Reading a nanobody's interface with thioredoxin

The target is a thioredoxin from the Terrabacteria group: MNKAVHVTTASFEEQVLLSDQTVIVDFYADWCGPCKMLAPVLEQIGNEHGDVKIAKVNVDEEPALAERYRVRGIPYLALFQGGKLSKQVVGYQPKAALERNLGLTAVSS

The starting binder is a nanobody (VHH): QVQLVESGGGLVQAEGSLRLSCLVSGDISGDYAMGWYRQAPGKQREFVARITSGGIIKYADSVRGRFTISKDNSKKTLYLQMGSLQPEDTAVYYCRLGALELYWGQGTQVTVSS

The two are predicted to dock like this:
């Protein structure tokens, strides 16, 4: 069971770029309604996809990270594989659509 | 479409005070947060202070106790009262509005002389 990891500018390299897992980075804010709706969906994905790590970046607290990846809207999901950004999704999507757009194999729970 | 216009920057001596203003034009629906960020030459943009639509305030450790963020909803204006200014506070200060989209102002220069 993989819980989402809170990531800062200081921990981003270790937790995301150097990770052996595929990492979905969720750029969010505490006041963002659609971000709150997405959180349980990402928890399900992390639980169902054992090769996927969920990381969260608070855009209020980490402006340098949000700027680096040109985050212009939230929620913003970035999928990293082998330290490289390979896919991204902006806005809330239901689980199945999110799995398709991030290139994850659908899993029955 | 949302636009942000900062004002109130300038040159001030160490230990002085400034008040920054950020006028919001356009309509905002739903939950949001407004905040101040700053960028010194050659450095990354950093968080200073934020206030949510529900009134929840957060400050960077480096400014806590010296700066006060506030907003006036009727005037659609965000403020930053900066006191006890030091040379290391010198930066371009940016207003940011966060909703579903993130909007930035053009920035206003604050220069603190020693």

The site consists mostly of target loops: one bearing Trp31, an acidic stretch at Asp60 and Glu61, and the segment from Val71 to Ile74. The binder meets the first with Ala33 and Thr52, the second with Arg50, Lys58 and Arg96, and the third with Leu100 and Leu102. Its framework residues Tyr37 and Gln44 rest against the target's helical Pro63 and Ala64. Numbering runs sequentially along each chain, without an antibody scheme. All structures and effects on binding here come from computation, not experiment.

1. Problem: Relative to the starting binder, would Gly98Phe in CDR3 be expected to raise or lower binding? Solution: Lower it, most likely. The glycine only grazes target Trp31, and with phenylalanine in its place the binder cannot be positioned reliably. Glycine has no side chain to accommodate, so a plausible inference is that a rigid ring needs more room than this spot offers.

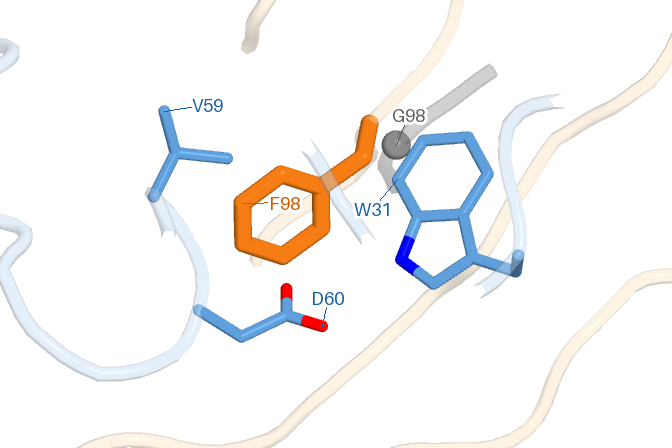
Gly98Phe beside target Trp31, Val59 and Asp60, with the old side chain gray, the new one orange and the target's residues blue. Dashes in these pictures mark polar contacts in a single prediction; some don't hold up in repeat predictions, and the text doesn't count them.

2. Problem: Is the Asp31Ala + Ala33Leu + Leu102Val variant a tighter or a looser binder than the running best? Solution: Looser, by prediction. Beforehand, CDR1's Asp31 skims target Trp31 and Ala33 packs against it, while CDR3's Leu102 lies on target Val71 and Arg72. The variant has no dependable bound structure. Crowding at 33 or shorter reach at 102 could be responsible, but the mutations cannot be judged separately.

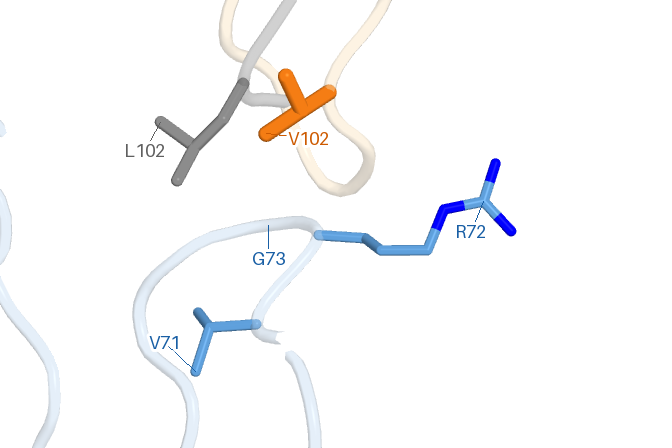
Leu102Val with target Val71, Arg72 and Gly73.

3. Problem: Arg50Lys + Leu100Lys + Leu102Gln would impair recognition of the target. True? Solution: True, recognition is predicted to suffer. CDR2's Arg50 forms a salt bridge with target Asp60, and the two CDR3 leucines make backbone hydrogen bonds to target Ile74 and Arg72. The new contacts are uncertain. Lysine keeps the charge at 50 but changes its geometry, and glutamine makes a greasy contact polar; either might contribute.

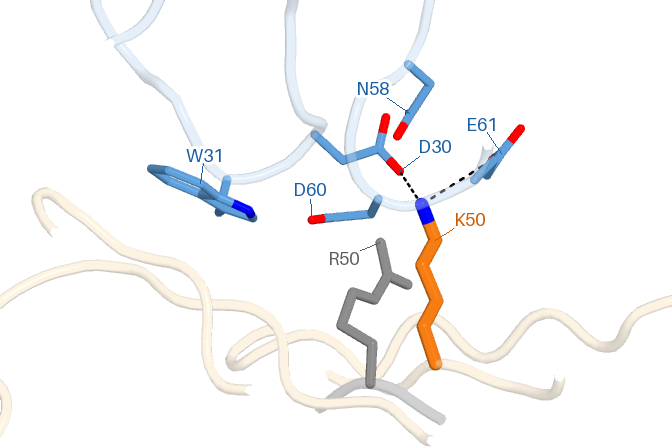
Arg50Lys near target Asp30, Trp31, Asp60 and Glu61.

4. Problem: Suppose Leu102Phe is present. Would the nanobody become a poorer binder? Solution: No, a better one is predicted, and it becomes the running best. Phenylalanine keeps leucine's packing on target Val71 and Arg72, along with the backbone hydrogen bond to Arg72, and extends to Val59 and Ile74. The broader ring appears to cover this hydrophobic patch more fully. Elsewhere, framework Phe47 gains contact with target Glu61.

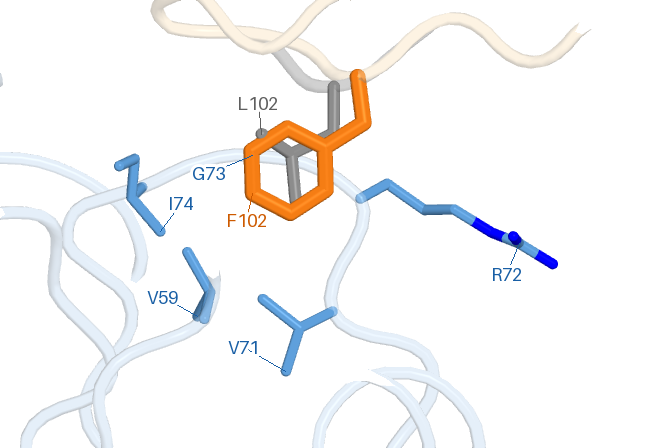
Leu102Phe with target Val59 and Val71 through Ile74.

5. Problem: Would Tyr32Trp in CDR1 be expected to raise or lower binding? Solution: Neither; it likely leaves binding about unchanged, and the running best keeps tyrosine. Both rings make only glancing contact with target Trp31. Extra aromatic surface presumably earns little unless it actually lies against the target.

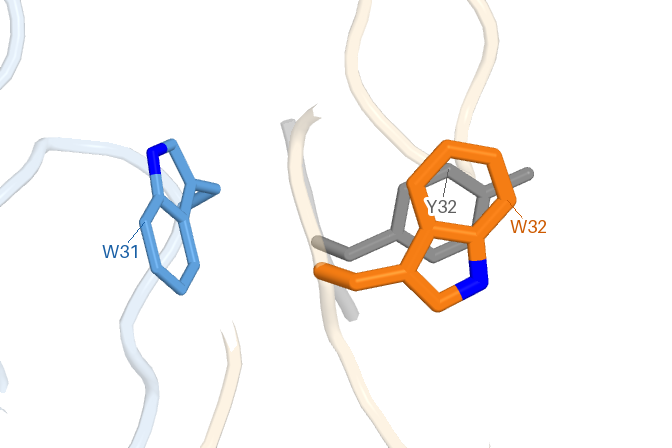
Binder mutation Tyr32Trp and target Trp31.

6. Problem: Does Lys58Gln + Gly98Arg + Glu101Met give a tighter or a looser binder? Solution: A far looser one, as modelled. CDR2's Lys58 has a salt bridge to target Glu61 that neutral glutamine cannot reproduce. Arginine adds bulk at 98 beside target Trp31, while CDR3's Glu101 only brushes target Arg72 and Gly73 to begin with. No trustworthy complex emerges, so lost charge and crowding both remain suspects.

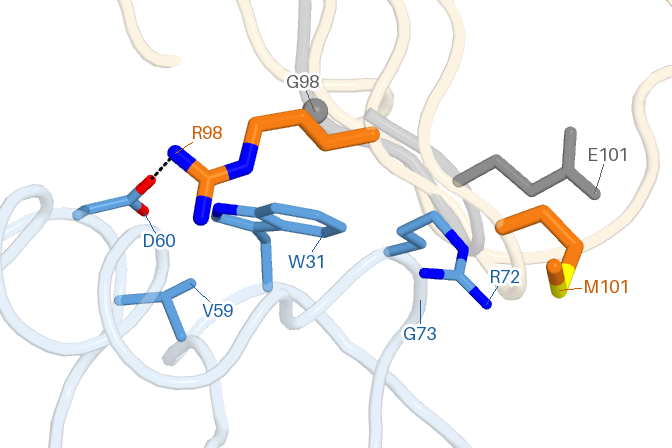
Gly98Arg and Glu101Met with target Trp31, Asp60, Arg72 and Gly73.

7. Problem: Lys58Gly + Arg96Asn + Glu101Asp would impair recognition. True? Solution: True, and the predicted loss is large. In the running best, Lys58 pairs with target Glu61, and CDR3's Arg96 pairs with target Asp60 while hydrogen bonding to the backbone of Val59. The variant's placement is unresolved. Stripping positive charges from opposite an acidic loop seems a likelier cause than shortening the binder's peripheral Glu101.

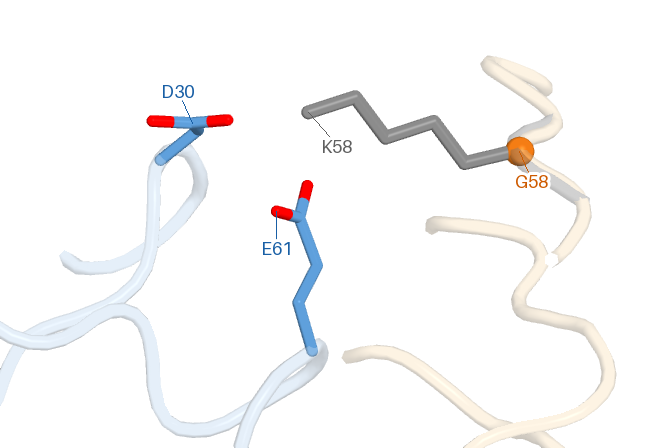
Lys58Gly near target Asp30 and Glu61, with the variant laid onto the earlier design's pose.

8. Problem: Suppose CDR2 carries Thr52Asn. Would the binder be poorer? Solution: Yes, it is expected to be. Both side chains lie against target Trp31, but framework Tyr37 loses its packing on target Asp60. A polar amide may suit the indole ring less well than threonine does, although the contacts at 52 do not themselves explain the drop.

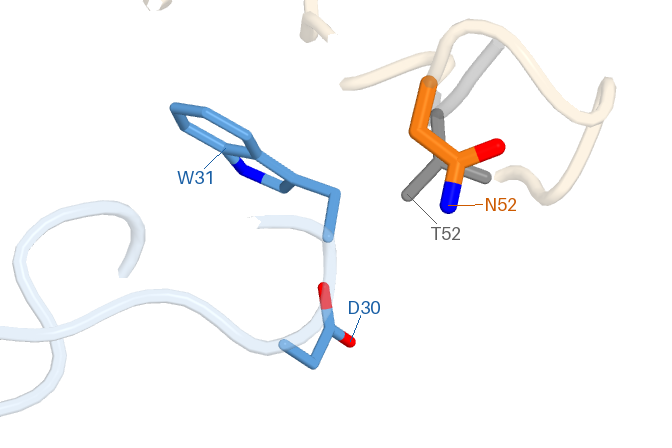
Thr52Asn beside target Asp30 and Trp31.

9. Problem: Would Phe102Trp be expected to raise or lower binding? Solution: Lower it, and by a lot. Phenylalanine spans target Val59, Val71, Arg72 and Ile74, whereas the tryptophan variant finds no convincing placement. Since phenylalanine also outdoes leucine, the patch seems to have a preferred size and shape, which the fused rings of tryptophan may exceed.

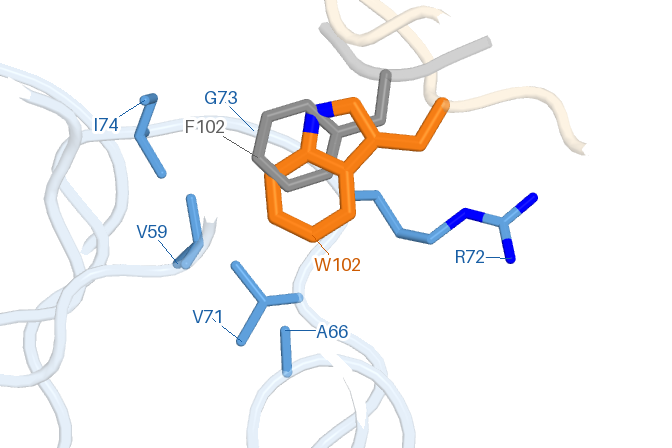
Phe102Trp with target Val59, Ala66 and Val71 through Ile74.

10. Problem: Is the Gly98Ser variant tighter or looser than the running best? Solution: Neither; predicted affinity is about the same, and glycine stays. Serine turns a marginal touch on target Trp31 into packing, and binder Phe102 picks up target Gly73. These added contacts bring no clear benefit, perhaps because partly burying a hydroxyl carries an offsetting cost.

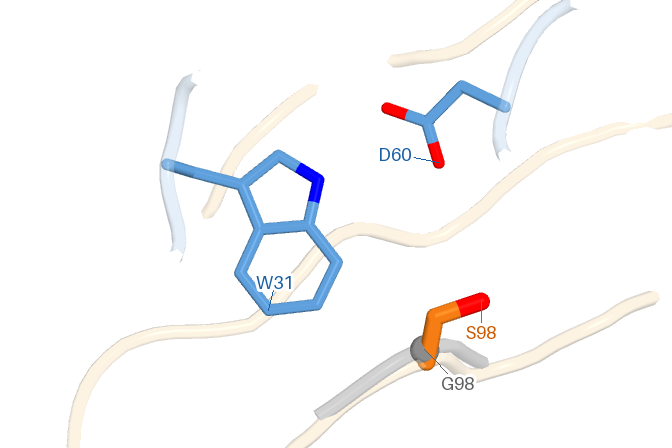
Gly98Ser near target Trp31 and Asp60.

11. Problem: Gly98Ala would impair recognition. True? Solution: Not true; predicted recognition improves greatly, and this design becomes the running best. Alanine rests on target Trp31, which glycine hardly reaches, and binder Phe102 again gains target Gly73. Serine makes the same contacts, so the difference probably lies in chemistry: a methyl group meets the indole with no hydroxyl to strip of water. Alanine may also steady CDR3 relative to glycine.

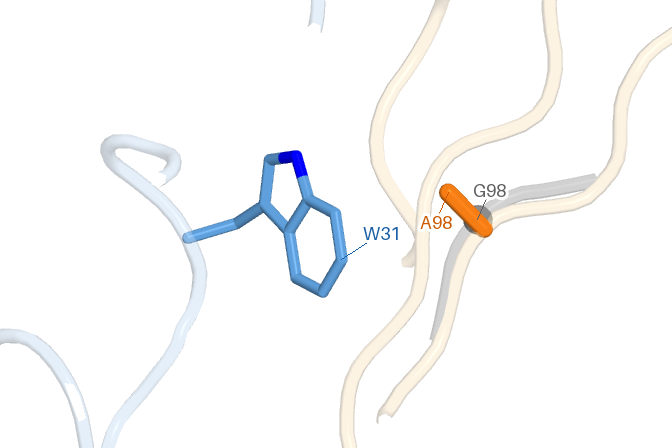
Gly98Ala beside target Trp31.

12. Problem: Suppose Ala98Glu is introduced. Would the binder be poorer? Solution: Yes, far poorer in the prediction. Alanine sits against target Trp31, but with glutamate no reliable binding mode appears. The longer side chain may crowd the ring, and its negative charge may be repelled by nearby target Asp60.

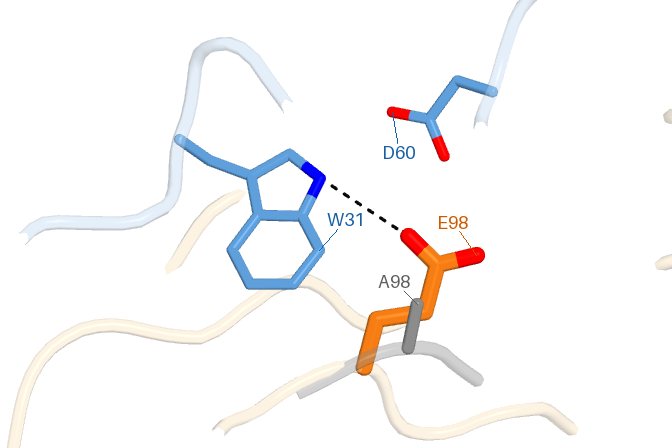
Ala98Glu near target Trp31 and Asp60.

13. Problem: Would Asp31Leu + Thr52Val + Glu101Tyr be expected to raise or lower binding? Solution: Lower it sharply. Binder residue 31 still skims target Trp31, valine packs on that ring as threonine does, and residue 101 remains at the fringe of target Arg72 and Gly73. The contacts leave this loss unexplained, but making these positions more hydrophobic together evidently does not help.

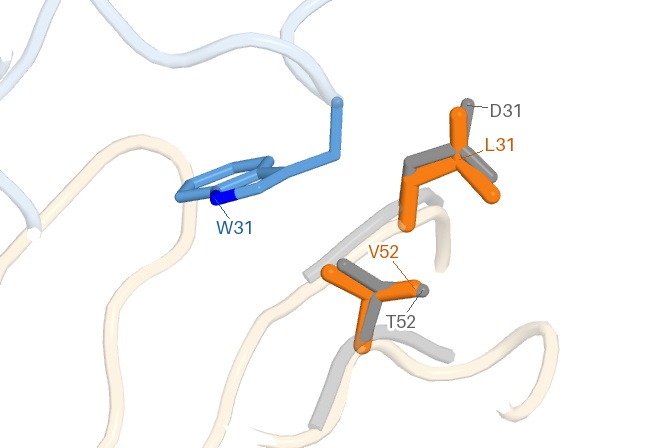
Binder mutations Thr52Val and Asp31Leu with target Trp31.

14. Problem: Is the Arg50His variant a tighter or a looser binder? Solution: Much looser, as computed. Histidine still touches target Asp60 but forms no salt bridge, and framework Phe47 loses its packing on target Asp60 and Glu61. Histidine is shorter than arginine and mostly uncharged at neutral pH, so this single mutation suggests that both reach and charge matter at 50.

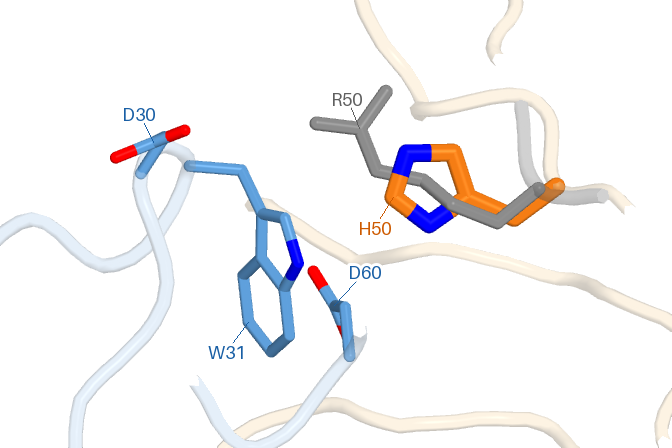
Arg50His with target Asp30, Trp31 and Asp60.

15. Problem: Ala33Gly + Arg50Asp + Ala99Gly would impair recognition. True? Solution: True, severely so by prediction. The mutations remove the methyl at 33 that meets target Trp31, turn a partner of target Asp60 into another acid, and trim CDR3's Ala99, which lightly brushes target Trp31 and Ile74. Repulsion at 50 is a natural explanation, but it is not isolated, and the variant's bound arrangement is uncertain.

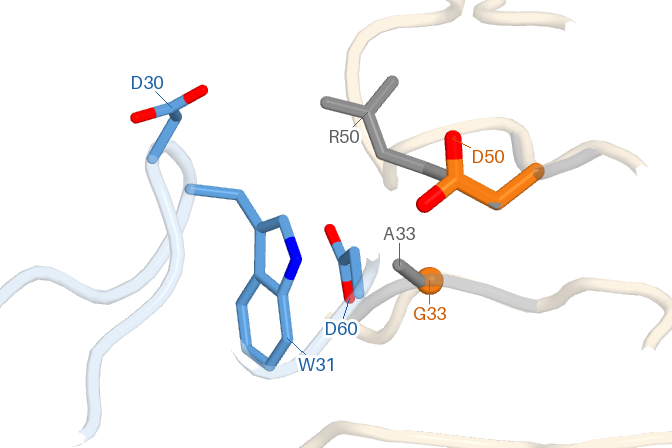
Arg50Asp and Ala33Gly near target Asp30, Trp31 and Asp60, with the variant laid onto the earlier design's pose.

16. Problem: Suppose Ile56Asp + Ala99Met + Leu100Arg are present. Would the binder be poorer? Solution: No, it is predicted to be better, and all three pass into the running best. CDR2 position 56 has no lasting target contact in either form, and 99 still only grazes target Trp31 and Ile74. Arg100 gives up leucine's packing on target Pro34 but keeps the backbone hydrogen bond to Ile74. These contacts do not account for the gain, and no single mutation can claim it.

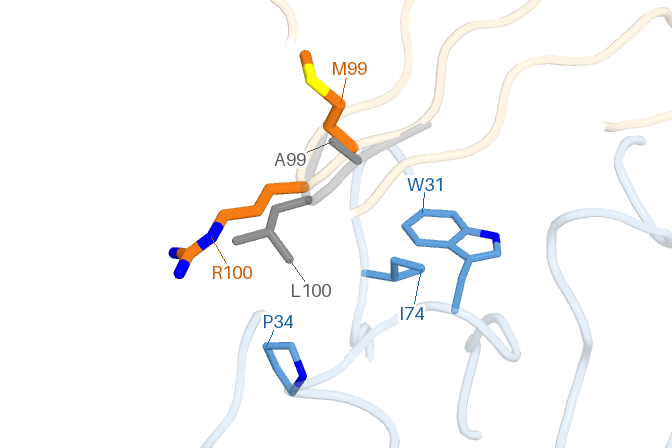
Leu100Arg and Ala99Met with target Trp31, Pro34 and Ile74.

17. Problem: Would Ala33Phe in CDR1 be expected to raise or lower binding? Solution: Lower it greatly. Alanine already packs against target Trp31, and the phenylalanine variant cannot be placed with confidence. Aromatic rings can stack favorably, but where a methyl already reaches the target there is probably no room for a ring.

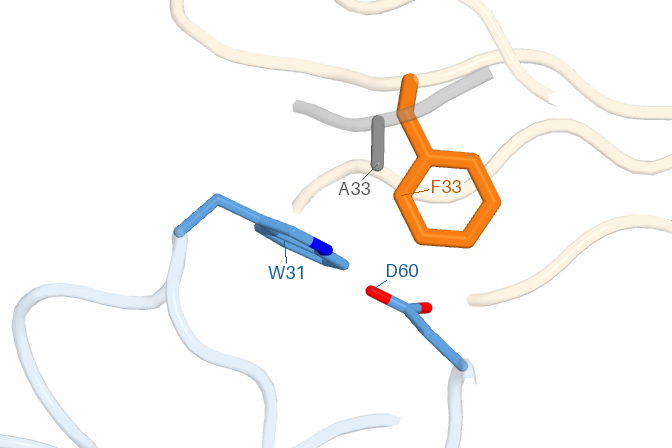
Ala33Phe near target Trp31 and Asp60.

18. Problem: Is Arg50Met + Arg96Val + Ala98Lys tighter or looser than the running best? Solution: Far looser, by prediction. Met50 touches target Asp60 without a salt bridge, and Val96 loses steady contact altogether. Lys98 still packs on target Trp31 and takes over Arg96's bonds to target Val59 and Asp60, while binder Asp31 gains contacts with target Trp31 and Gly33. However, framework Tyr37 and Phe47 stop packing on target Asp60, and Gln44 leaves target Ala64. The lysine apparently cannot make up for both arginines and the lost framework packing.

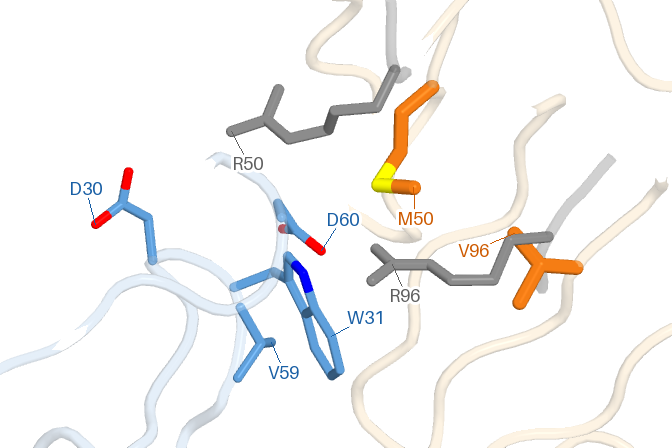
Arg50Met and Arg96Val with target Asp30, Trp31, Val59 and Asp60.

The best design overall is design 16, carrying Ile56Asp + Gly98Ala + Ala99Met + Leu100Arg + Leu102Phe, and it is predicted to bind far better than the start: QVQLVESGGGLVQAEGSLRLSCLVSGDISGDYAMGWYRQAPGKQREFVARITSGGDIKYADSVRGRFTISKDNSKKTLYLQMGSLQPEDTAVYYCRLAMREFYWGQGTQVTVSS

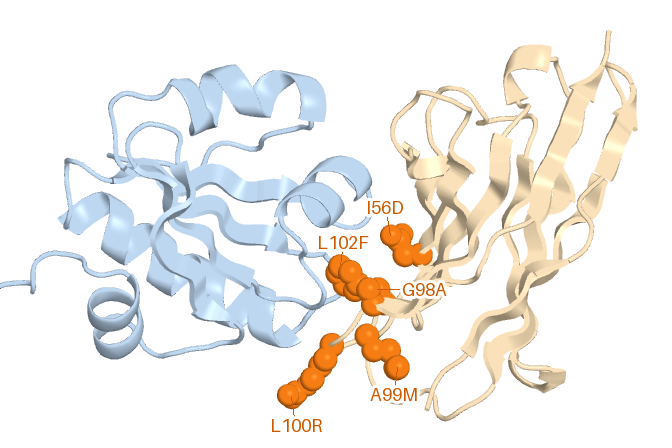
The final complex, with the target pale blue, the binder pale orange and side chains that differ from the start as orange spheres.

What does this thioredoxin want from a binder? At its acidic loop, the predictions favor long, positive side chains: binder Arg50 and Arg96 against target Asp60, and binder Lys58 against target Glu61 and Asp30. Only Arg50 is tested alone. Framework Tyr37, Gln44 and Phe47 add packing on this loop and the adjoining helix.

Around target Trp31, the predictions favor small side chains: alanine at binder positions 33 and 98, and threonine at 52. On the hydrophobic patch of target Val59, Val71 and Ile74 they favor phenylalanine at 102, with the backbones of binder residues 100 and 102 hydrogen bonded to target Ile74 and Arg72. Asp56, Met99 and Arg100 in the binder are supported only as a set.

The predictions argue against bulk at 33, large or charged residues at 98, asparagine at 52, tryptophan at 102, and neutralizing or reversing the positive charges that face the target's acidic loop.